# Minibinder design review: a Flavobacterium GIY-YIG domain-containing protein

The target is a GIY-YIG domain-containing protein from Flavobacterium.

Target sequence: MNYKEIIKETQGSLAKLSQQLNDIEIEIADTFEINSSNFNDVLNSHKKNIFKFPLIYTIEITDSSILRDFVEKYQNRPQGLKTSKFNYRDKEVPVQNTLYVGSTMKNFYGRLKQHLGLTGKSVYSMHLLRWDKQMTYTVKVKVYEIKNIKDHEVIITQNIVEAIEQQIWDKLQPIFGKKSGQL

Starting binder: SDRFREFKREMRRLAKSLNTYDETMDFLRRFGFEDEDDGDEASNAFDRGRYDELFDLFRRIERRR

The predicted pose of the binder on its target:
């Protein structure tokens, strides 16, 4: 195996991906707020919205003044709960109010339900309702469509979506979740 | 198995047309992912195109029947 040729081939693949990004547009498709007291009711009324996939989404808490109490409840979460990676040190109060940055190729509302703690006990997500002790707060959700500007029928690949997501993750510094977009 | 081949065929036929959580979950339930945890694991794998993981989950479900 010629490892120098492998490096050169990898450089070529990255250059091709870079050129593909010239045809990509990111457009905000929806912004909505959900109070923690009625996550399920509001989400059910919203699932009539039809998005063009793939999507990137962000979840933020609207009132940063409650972050200390919010994180304290997280620290006291049930043992064994499969929460997304917490990106701060123990007892550190976050300085950012972005909770999560994620992407999906076709299943946005189901993934959002998992994050809110309404379903998916066995998957990694934020599981908010499973540890928030019925705390009252509001999350703001922003949904971004990723499109090819030359041909709206072209399928944007997962590796392009993840590259874009990683850049948004770096800018927003979310409290939860790994930069890979896999959890 | 015949069921597994059917699942693979249907999954590939429907991969680009299933655009909502409810549609995806209906498809998965039809093929045995009726338990909430199984369904959510399968839906996340399906969303990411991790078909080897999805097929392993299907085989695990079939063994439990």
């Amino acid at each position: 195996m010629n490892y120098k040729e492998i490096i050169k081939e990898t450089q070529g693949s990255l250059a091709k991906l870079s050129q593909q990004l010239n045809d990509i547009e990111i457009e905000i498709a929806d912004t909505f707020e959900i109070n923690s007291s009625n996550f399920n009711d509001v989400l059910n009324s919203h699932k009539k919205n039809i998005f063009k996939f793939p999507l990137i989404y962000t979840i933020e808490i609207t009132d940063s003044s409650i972050l200390r109490d919010f994180v304290e409840k997280y620290q006291n979460r049930p043992q064994g709960l499969k929460t997304s990676k917490f990106n701060y040190r123990d007892k550190e109060v976050p300085v950012q109010n972005t909770l999560y940055v994620g992407s999906t190729m076709k299943n946005f509302y189901g993934r959002l339900k998992q994050h809110l703690g309404l379903t998916g006990k066995s998957v990694y997500s934020m599981h908010l309702l499973r540890w928030d002790k019925q705390m009252t707060y509001t999350v703001k959700v922003k949904v971004y469509e990723i499109k090819n500007i030359k041909d709206h029928e072209v399928i944007i690949t997962q590796n392009i979506v993840e590259a874009i997501e990683q850049q948004i993750w770096d800018k927003l510094q979310p409290i939860f979740g790994k930069k890979s977009g896999q959890l | 198995s015949d069921r597994f081949r059917e699942f693979k065929r249907e999954m590939r036929r429907l991969a680009k047309s299933l655009n909502t959580y409810d549609e995806t979950m209906d498809f998965l339930r039809r093929f045995g992912f009726e338990d909430e945890d199984d369904g959510d694991e399968a839906s996340n794998a399906f969303d990411r195109g991790r078909y080897d993981e999805l097929f392993d989950l299907f085989r695990r479900i079939e063994r439990r029947r």

Nothing here is measured: every structure and every effect on binding is a model's prediction.

## Polar contacts of helices 2 and 3

Step 1 makes N44R and R50K in the binder. N44, in helix 3, hydrogen-bonds to target Q114, while loop residue R50 has no stable partner. Predicted affinity falls. The variant cannot be placed reliably on the target, perhaps because arginine is too long to reproduce the asparagine's bond.

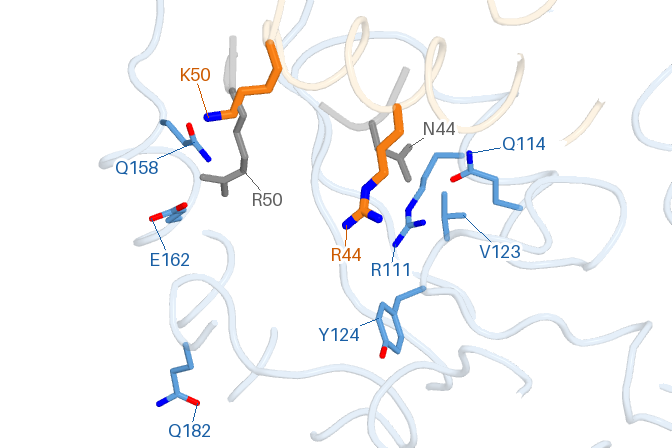
N44R and R50K near target R111, Q114 and E162, with old side chains gray, new ones orange and target residues blue. In every panel, a dashed line is a polar contact in that particular model; only those that persist from model to model count as bonds in the text.

Step 2 returns to the starting design with D22A and R48Q. D22, in helix 2, forms a salt bridge with target K47, and R48, in helix 3, hydrogen-bonds to target S103. The variant is predicted to bind worse. Its position is uncertain, and losing either interaction could be responsible.

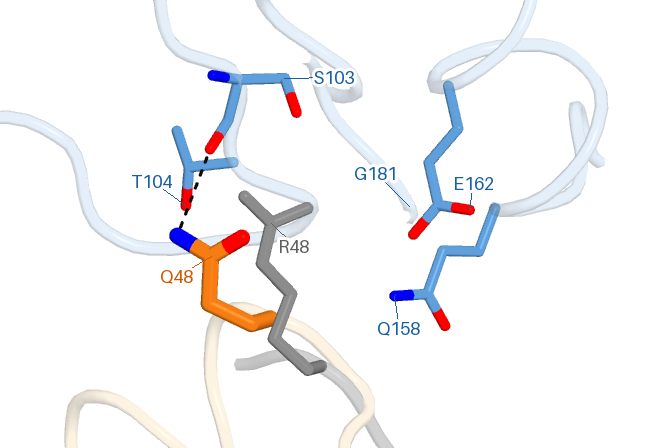
R48Q beside target S103 and T104.

Step 3 combines L18E and Y21Q. Loop residue L18 grazes target K106, and Y21 in helix 2 rests against target N107 and G110. The modelled interaction gets weaker. No clear binding mode emerges, possibly because both mutations remove nonpolar surface.

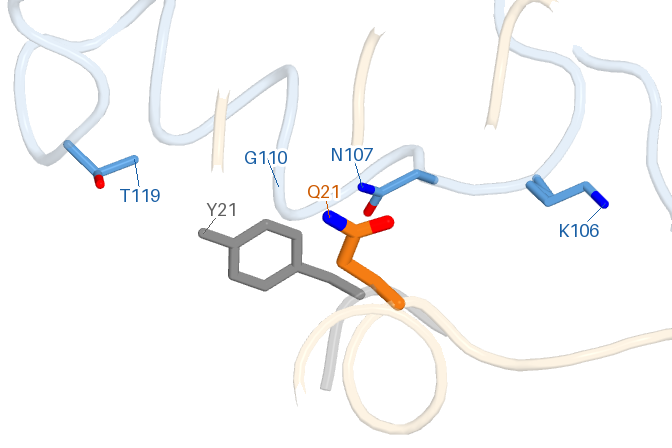
Y21Q, overlaid on the earlier pose, with target K106, N107 and G110.

Step 4 tries D37I and R50Y. D37 in helix 3 hydrogen-bonds to the backbone of target S122, whereas R50 is unengaged. This is a poorer predicted binder, so the starting design remains the incumbent. The new contacts are unresolved, but isoleucine's side chain cannot accept a hydrogen bond, which may matter.

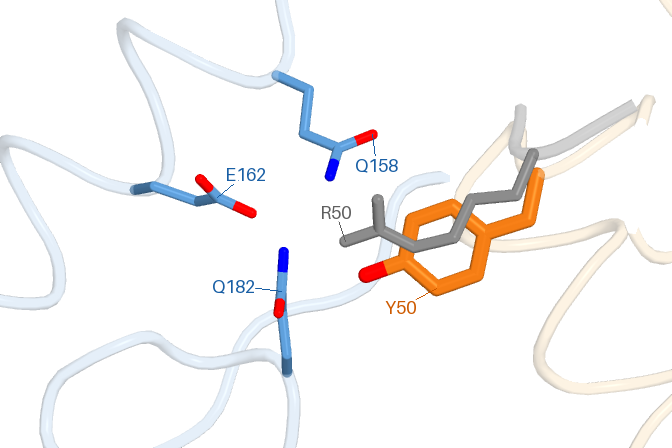
R50Y, overlaid on the earlier pose, near target Q158, E162 and Q182.

Step 5 places E41R and S43A in helix 3. E41 lightly contacts target S122 and V123, and S43 brushes target N107 and Q114. Predicted affinity rises, and both mutations are kept. R41 lies against V123, A43 still skims N107, and binder D37 gains a hydrogen bond to S122. The closer fit may outweigh having R41 near the like charge of target K82.

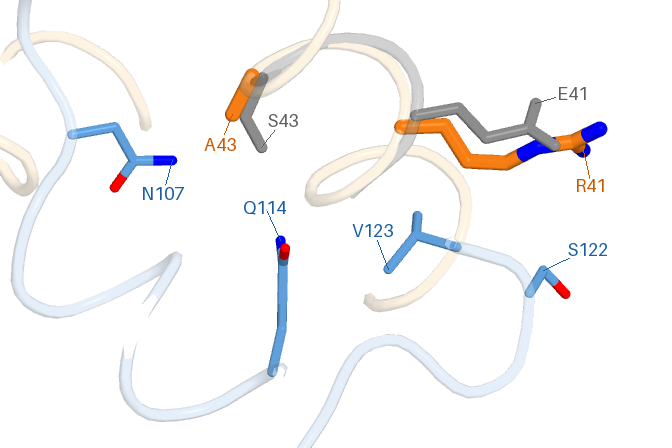
E41R and S43A with target N107, Q114, S122 and V123.

Step 6 makes E36Q and D40P in the same helix. Both original residues hydrogen-bond to target T119, and D40 also bonds to target Q114 and the G120 backbone. Predicted affinity decreases sharply. The model finds no dependable arrangement, and distortion of the helix by proline is a plausible cause.

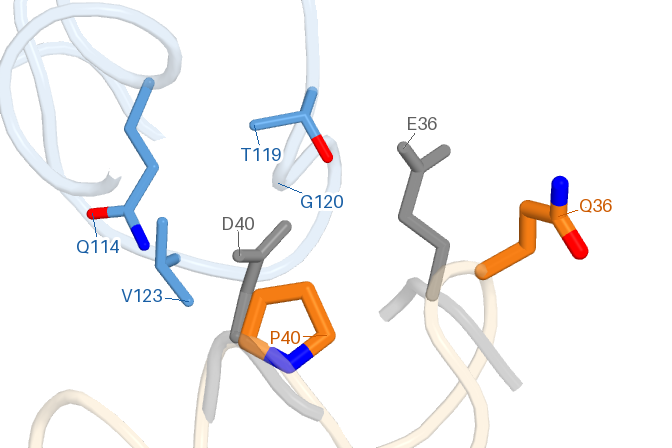
D40P and E36Q, overlaid on the earlier pose, with target Q114, T119 and G120.

## Around the target's S103–G110 segment

Step 7 is a single mutation, T24I, at a helix 2 position with no lasting target contact. The variant is predicted to bind better and becomes the incumbent. I24 nestles against target K106 and N107, probably supplying nonpolar surface that threonine lacks. Binder Y21 loses its N107 contact, and the salt bridge from D22 to target K47, missing in the previous incumbent, returns.

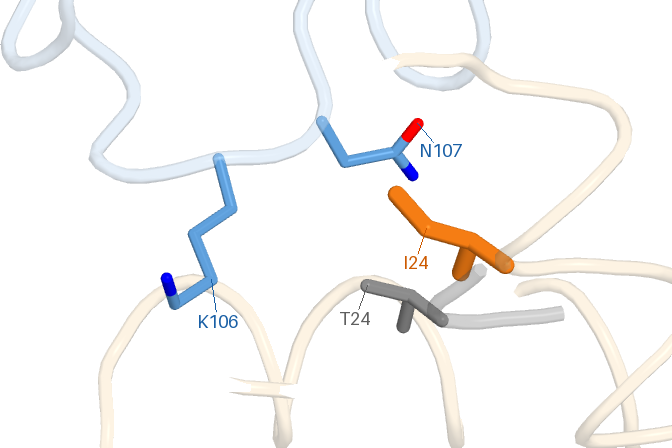
T24I beside target K106 and N107.

Step 8 introduces N19V, D40L and F46D. Loop residue N19 has no regular partner, D40 bonds to target Q114, T119 and G120, and F46 in helix 3 leans on target K106. The modelled interaction gets much weaker. No trustworthy complex results. Losing the aromatic ring beside the lysine may contribute, but the three effects cannot be separated.

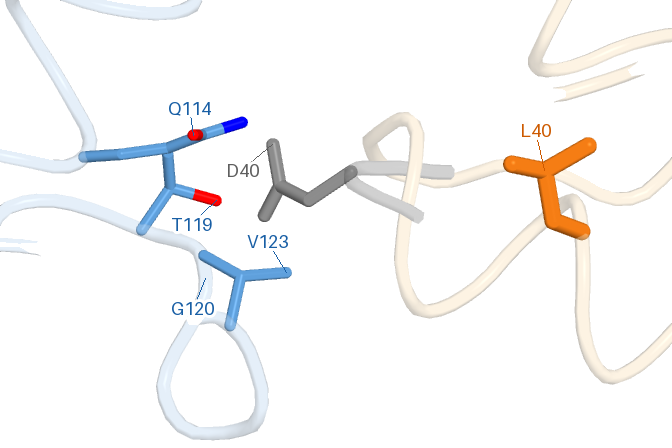
D40L, overlaid on the earlier pose, with target Q114, T119 and G120.

Step 9 combines A15Q, Y21L, D22F and R41I. A15, in helix 1, bonds through its backbone to target K106, and Y21 now touches target Y109, G110 and K113. D22 pairs with target K47, and R41 meets target V123. The result is a far poorer predicted binder. Its placement is doubtful, and the sacrificed salt bridge is only one possible cause.

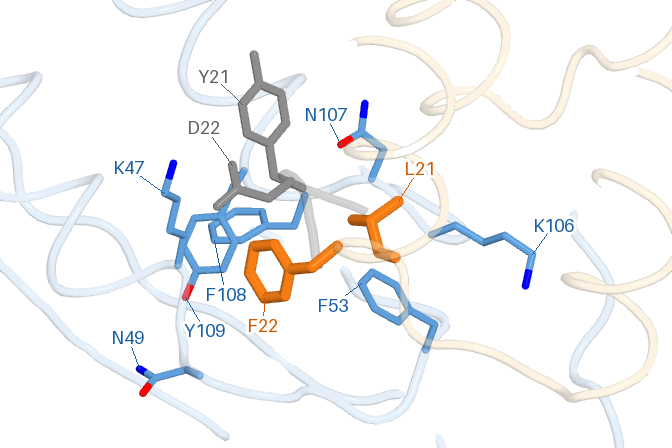
Y21L and D22F, overlaid on the earlier pose, near target K47, N107 and Y109.

Step 10 makes K16P in helix 1, with Y21T and M25L in helix 2. Only Y21 consistently touches the target, at Y109, G110 and K113. Predicted affinity increases greatly, and all three mutations carry forward.

T21 hydrogen-bonds to target N107 and the G110 backbone, while L25 stays unengaged. Target K106 gains hydrogen bonds from binder N19 and the backbones of P16 and L18, although binder D40 no longer nestles against target T119. Threonine's short polar side chain may allow a closer approach, and proline may shape the adjoining loop, but neither is tested alone.

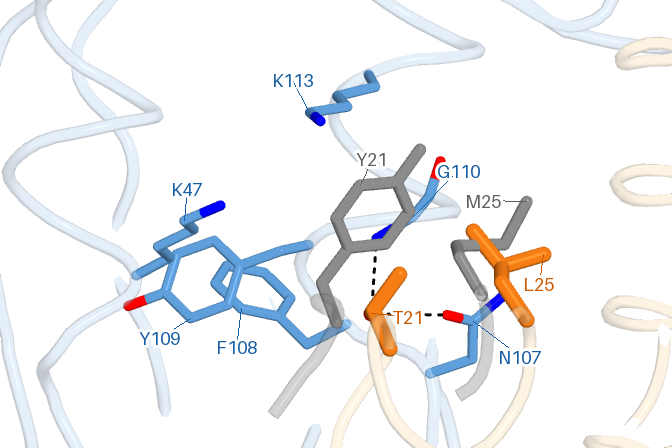
Y21T and M25L with target N107, Y109, G110 and K113.

Step 11 tests R48Q alone, replacing the arginine that bonds to the side chain and backbone of target S103. The variant is predicted to bind far worse. The model cannot settle on a complex, which suggests that glutamine lacks the reach or charge needed here.

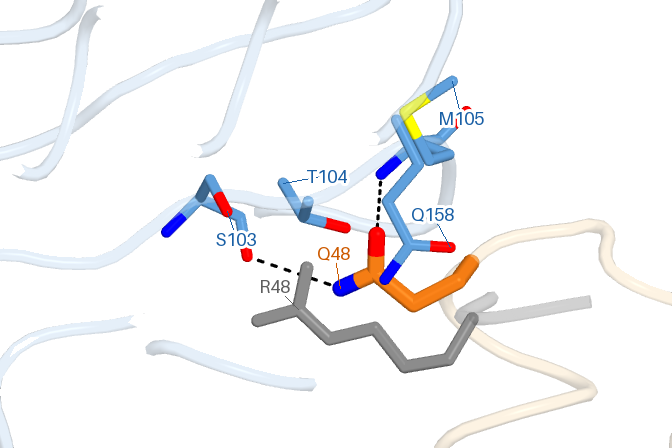
R48Q with target S103, T104, M105 and Q158.

## Helix 3 and the target's loops

Step 12 makes M11L, E23D, D40A and R60E, in helices 1 to 4 respectively. Only D40 engages the target, touching Q114 and bonding to T119 and the G120 backbone. This is a better predicted binder and the new incumbent.

A40 only brushes target Q114, G120 and V123, and the other new residues make no lasting contact. Binder E36 gains a bond to the G120 backbone, while P16 and N19 lose theirs to target K106. These contacts do not readily explain the gain. The aspartate is evidently dispensable here, so steps 6 and 8 may reflect proline's geometry, leucine's bulk or the accompanying mutations.

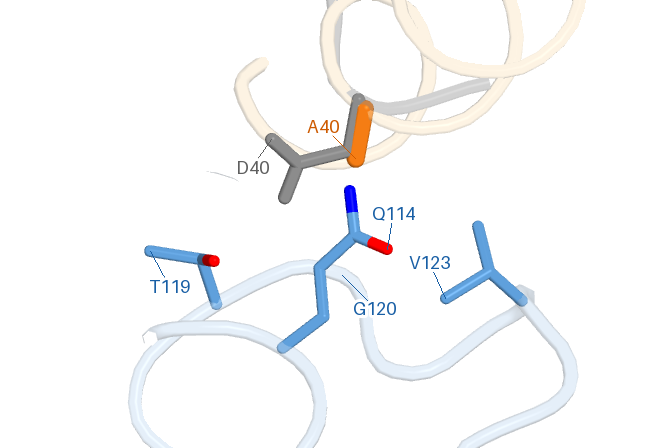
D40A beside target Q114, T119, G120 and V123.

Step 13 tries L18F, T20V and D37M. The L18 backbone bonds to target K106, which loop residue T20 grazes, and D37 hydrogen-bonds to target K121 and S122. Predicted affinity falls steeply. The binding mode is unclear, but as in step 4, a nonpolar residue at 37 probably forfeits the bonds to that target loop.

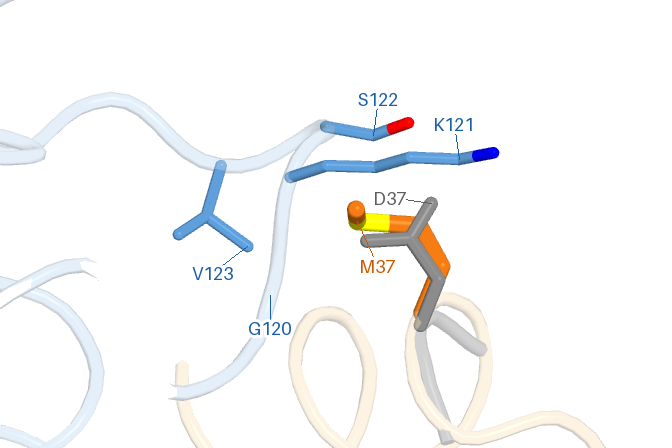
D37M, overlaid on the earlier pose, with target G120, K121 and S122.

Step 14 pairs R12L with R48G. R12 in helix 1 has no stable partner, and in this incumbent R48 only skims target Q158, E162 and G181. The modelled interaction gets far weaker. No reliable placement is found, and such light contacts do not explain the drop. Glycine may loosen helix 3, or the positive charge may matter, which would also fit R48Q.

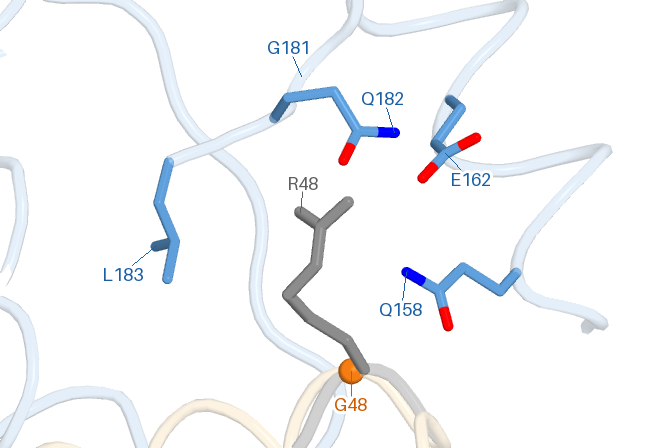
R48G, overlaid on the earlier pose, near target Q158, E162 and G181.

Step 15 combines A15G, I24L and N44R. The A15 backbone bonds to target K106, I24 sits against target K106 and N107, and N44 bonds to target Q114. The variant is a much poorer predicted binder. Its contacts cannot be assigned. N44R is a suspect, given step 1, though glycine's flexibility or leucine's different branching could contribute.

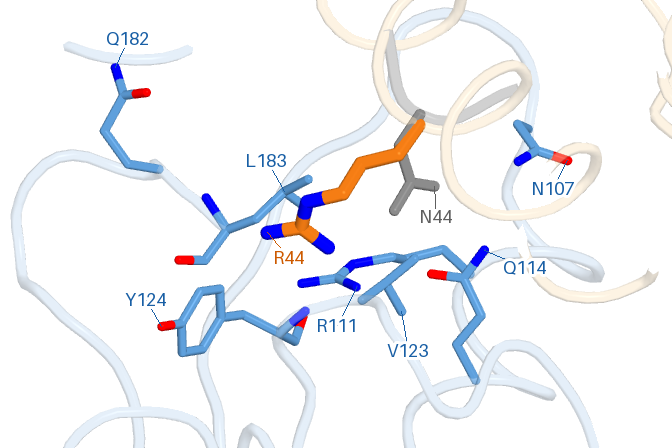
N44R, overlaid on the earlier pose, near target N107, R111 and Q114.

Step 16 makes E36S and D47L in helix 3. E36 touches target T119 and bonds to the G120 backbone. D47 hydrogen-bonds to target T104 and the backbone of M105, K106 and N107. Predicted affinity decreases markedly, and the incumbent stays. No convincing complex forms, plausibly because leucine cannot satisfy the backbone groups that a carboxylate engages.

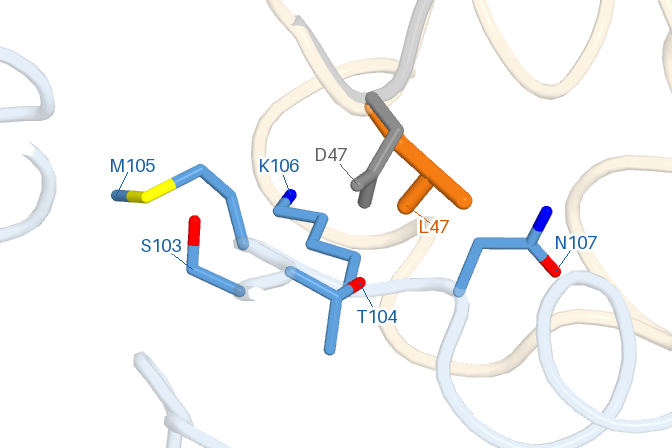
D47L, overlaid on the earlier pose, with target T104, M105, K106 and N107.

## The whole interface

The best design comes from step 12 and is predicted to bind far better than the start, with a confidently modelled interface. It carries M11L, K16P, Y21T, E23D, T24I, M25L, D40A, E41R, S43A and R60E.

Final binder: SDRFREFKRELRRLAPSLNTTDDILDFLRRFGFEDEDDGARAANAFDRGRYDELFDLFREIERRR

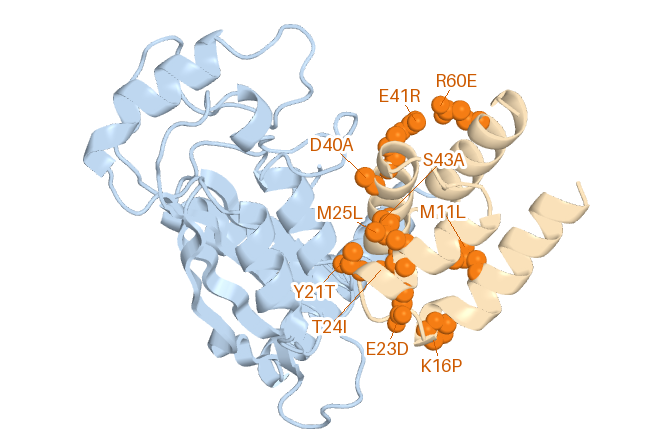
The final complex, with the target pale blue, the binder pale orange and side chains that differ from the start as orange spheres.

The predictions favor a binder that hydrogen-bonds to exposed backbone in two target loops. Around target M105–N107, that means aspartate at binder position 47 and a small hydrogen-bonding residue such as threonine at 21. Nonpolar I24 and F46 lie against target K106, which the binder's backbone also holds at 15 and 18. At target T119–V123, the preferred set is acidic E36 and D37 with a long arginine at 41, while alanine suffices at 40. Binder D22 and N44 add polar links to target K47 and Q114.

Only isoleucine at 24 and arginine at 48 are supported by single mutations, so the other preferences are less certain. The predictions argue against replacing R48, putting nonpolar residues at 22, 37 or 47, using arginine at 44, or introducing proline or glycine into helix 3.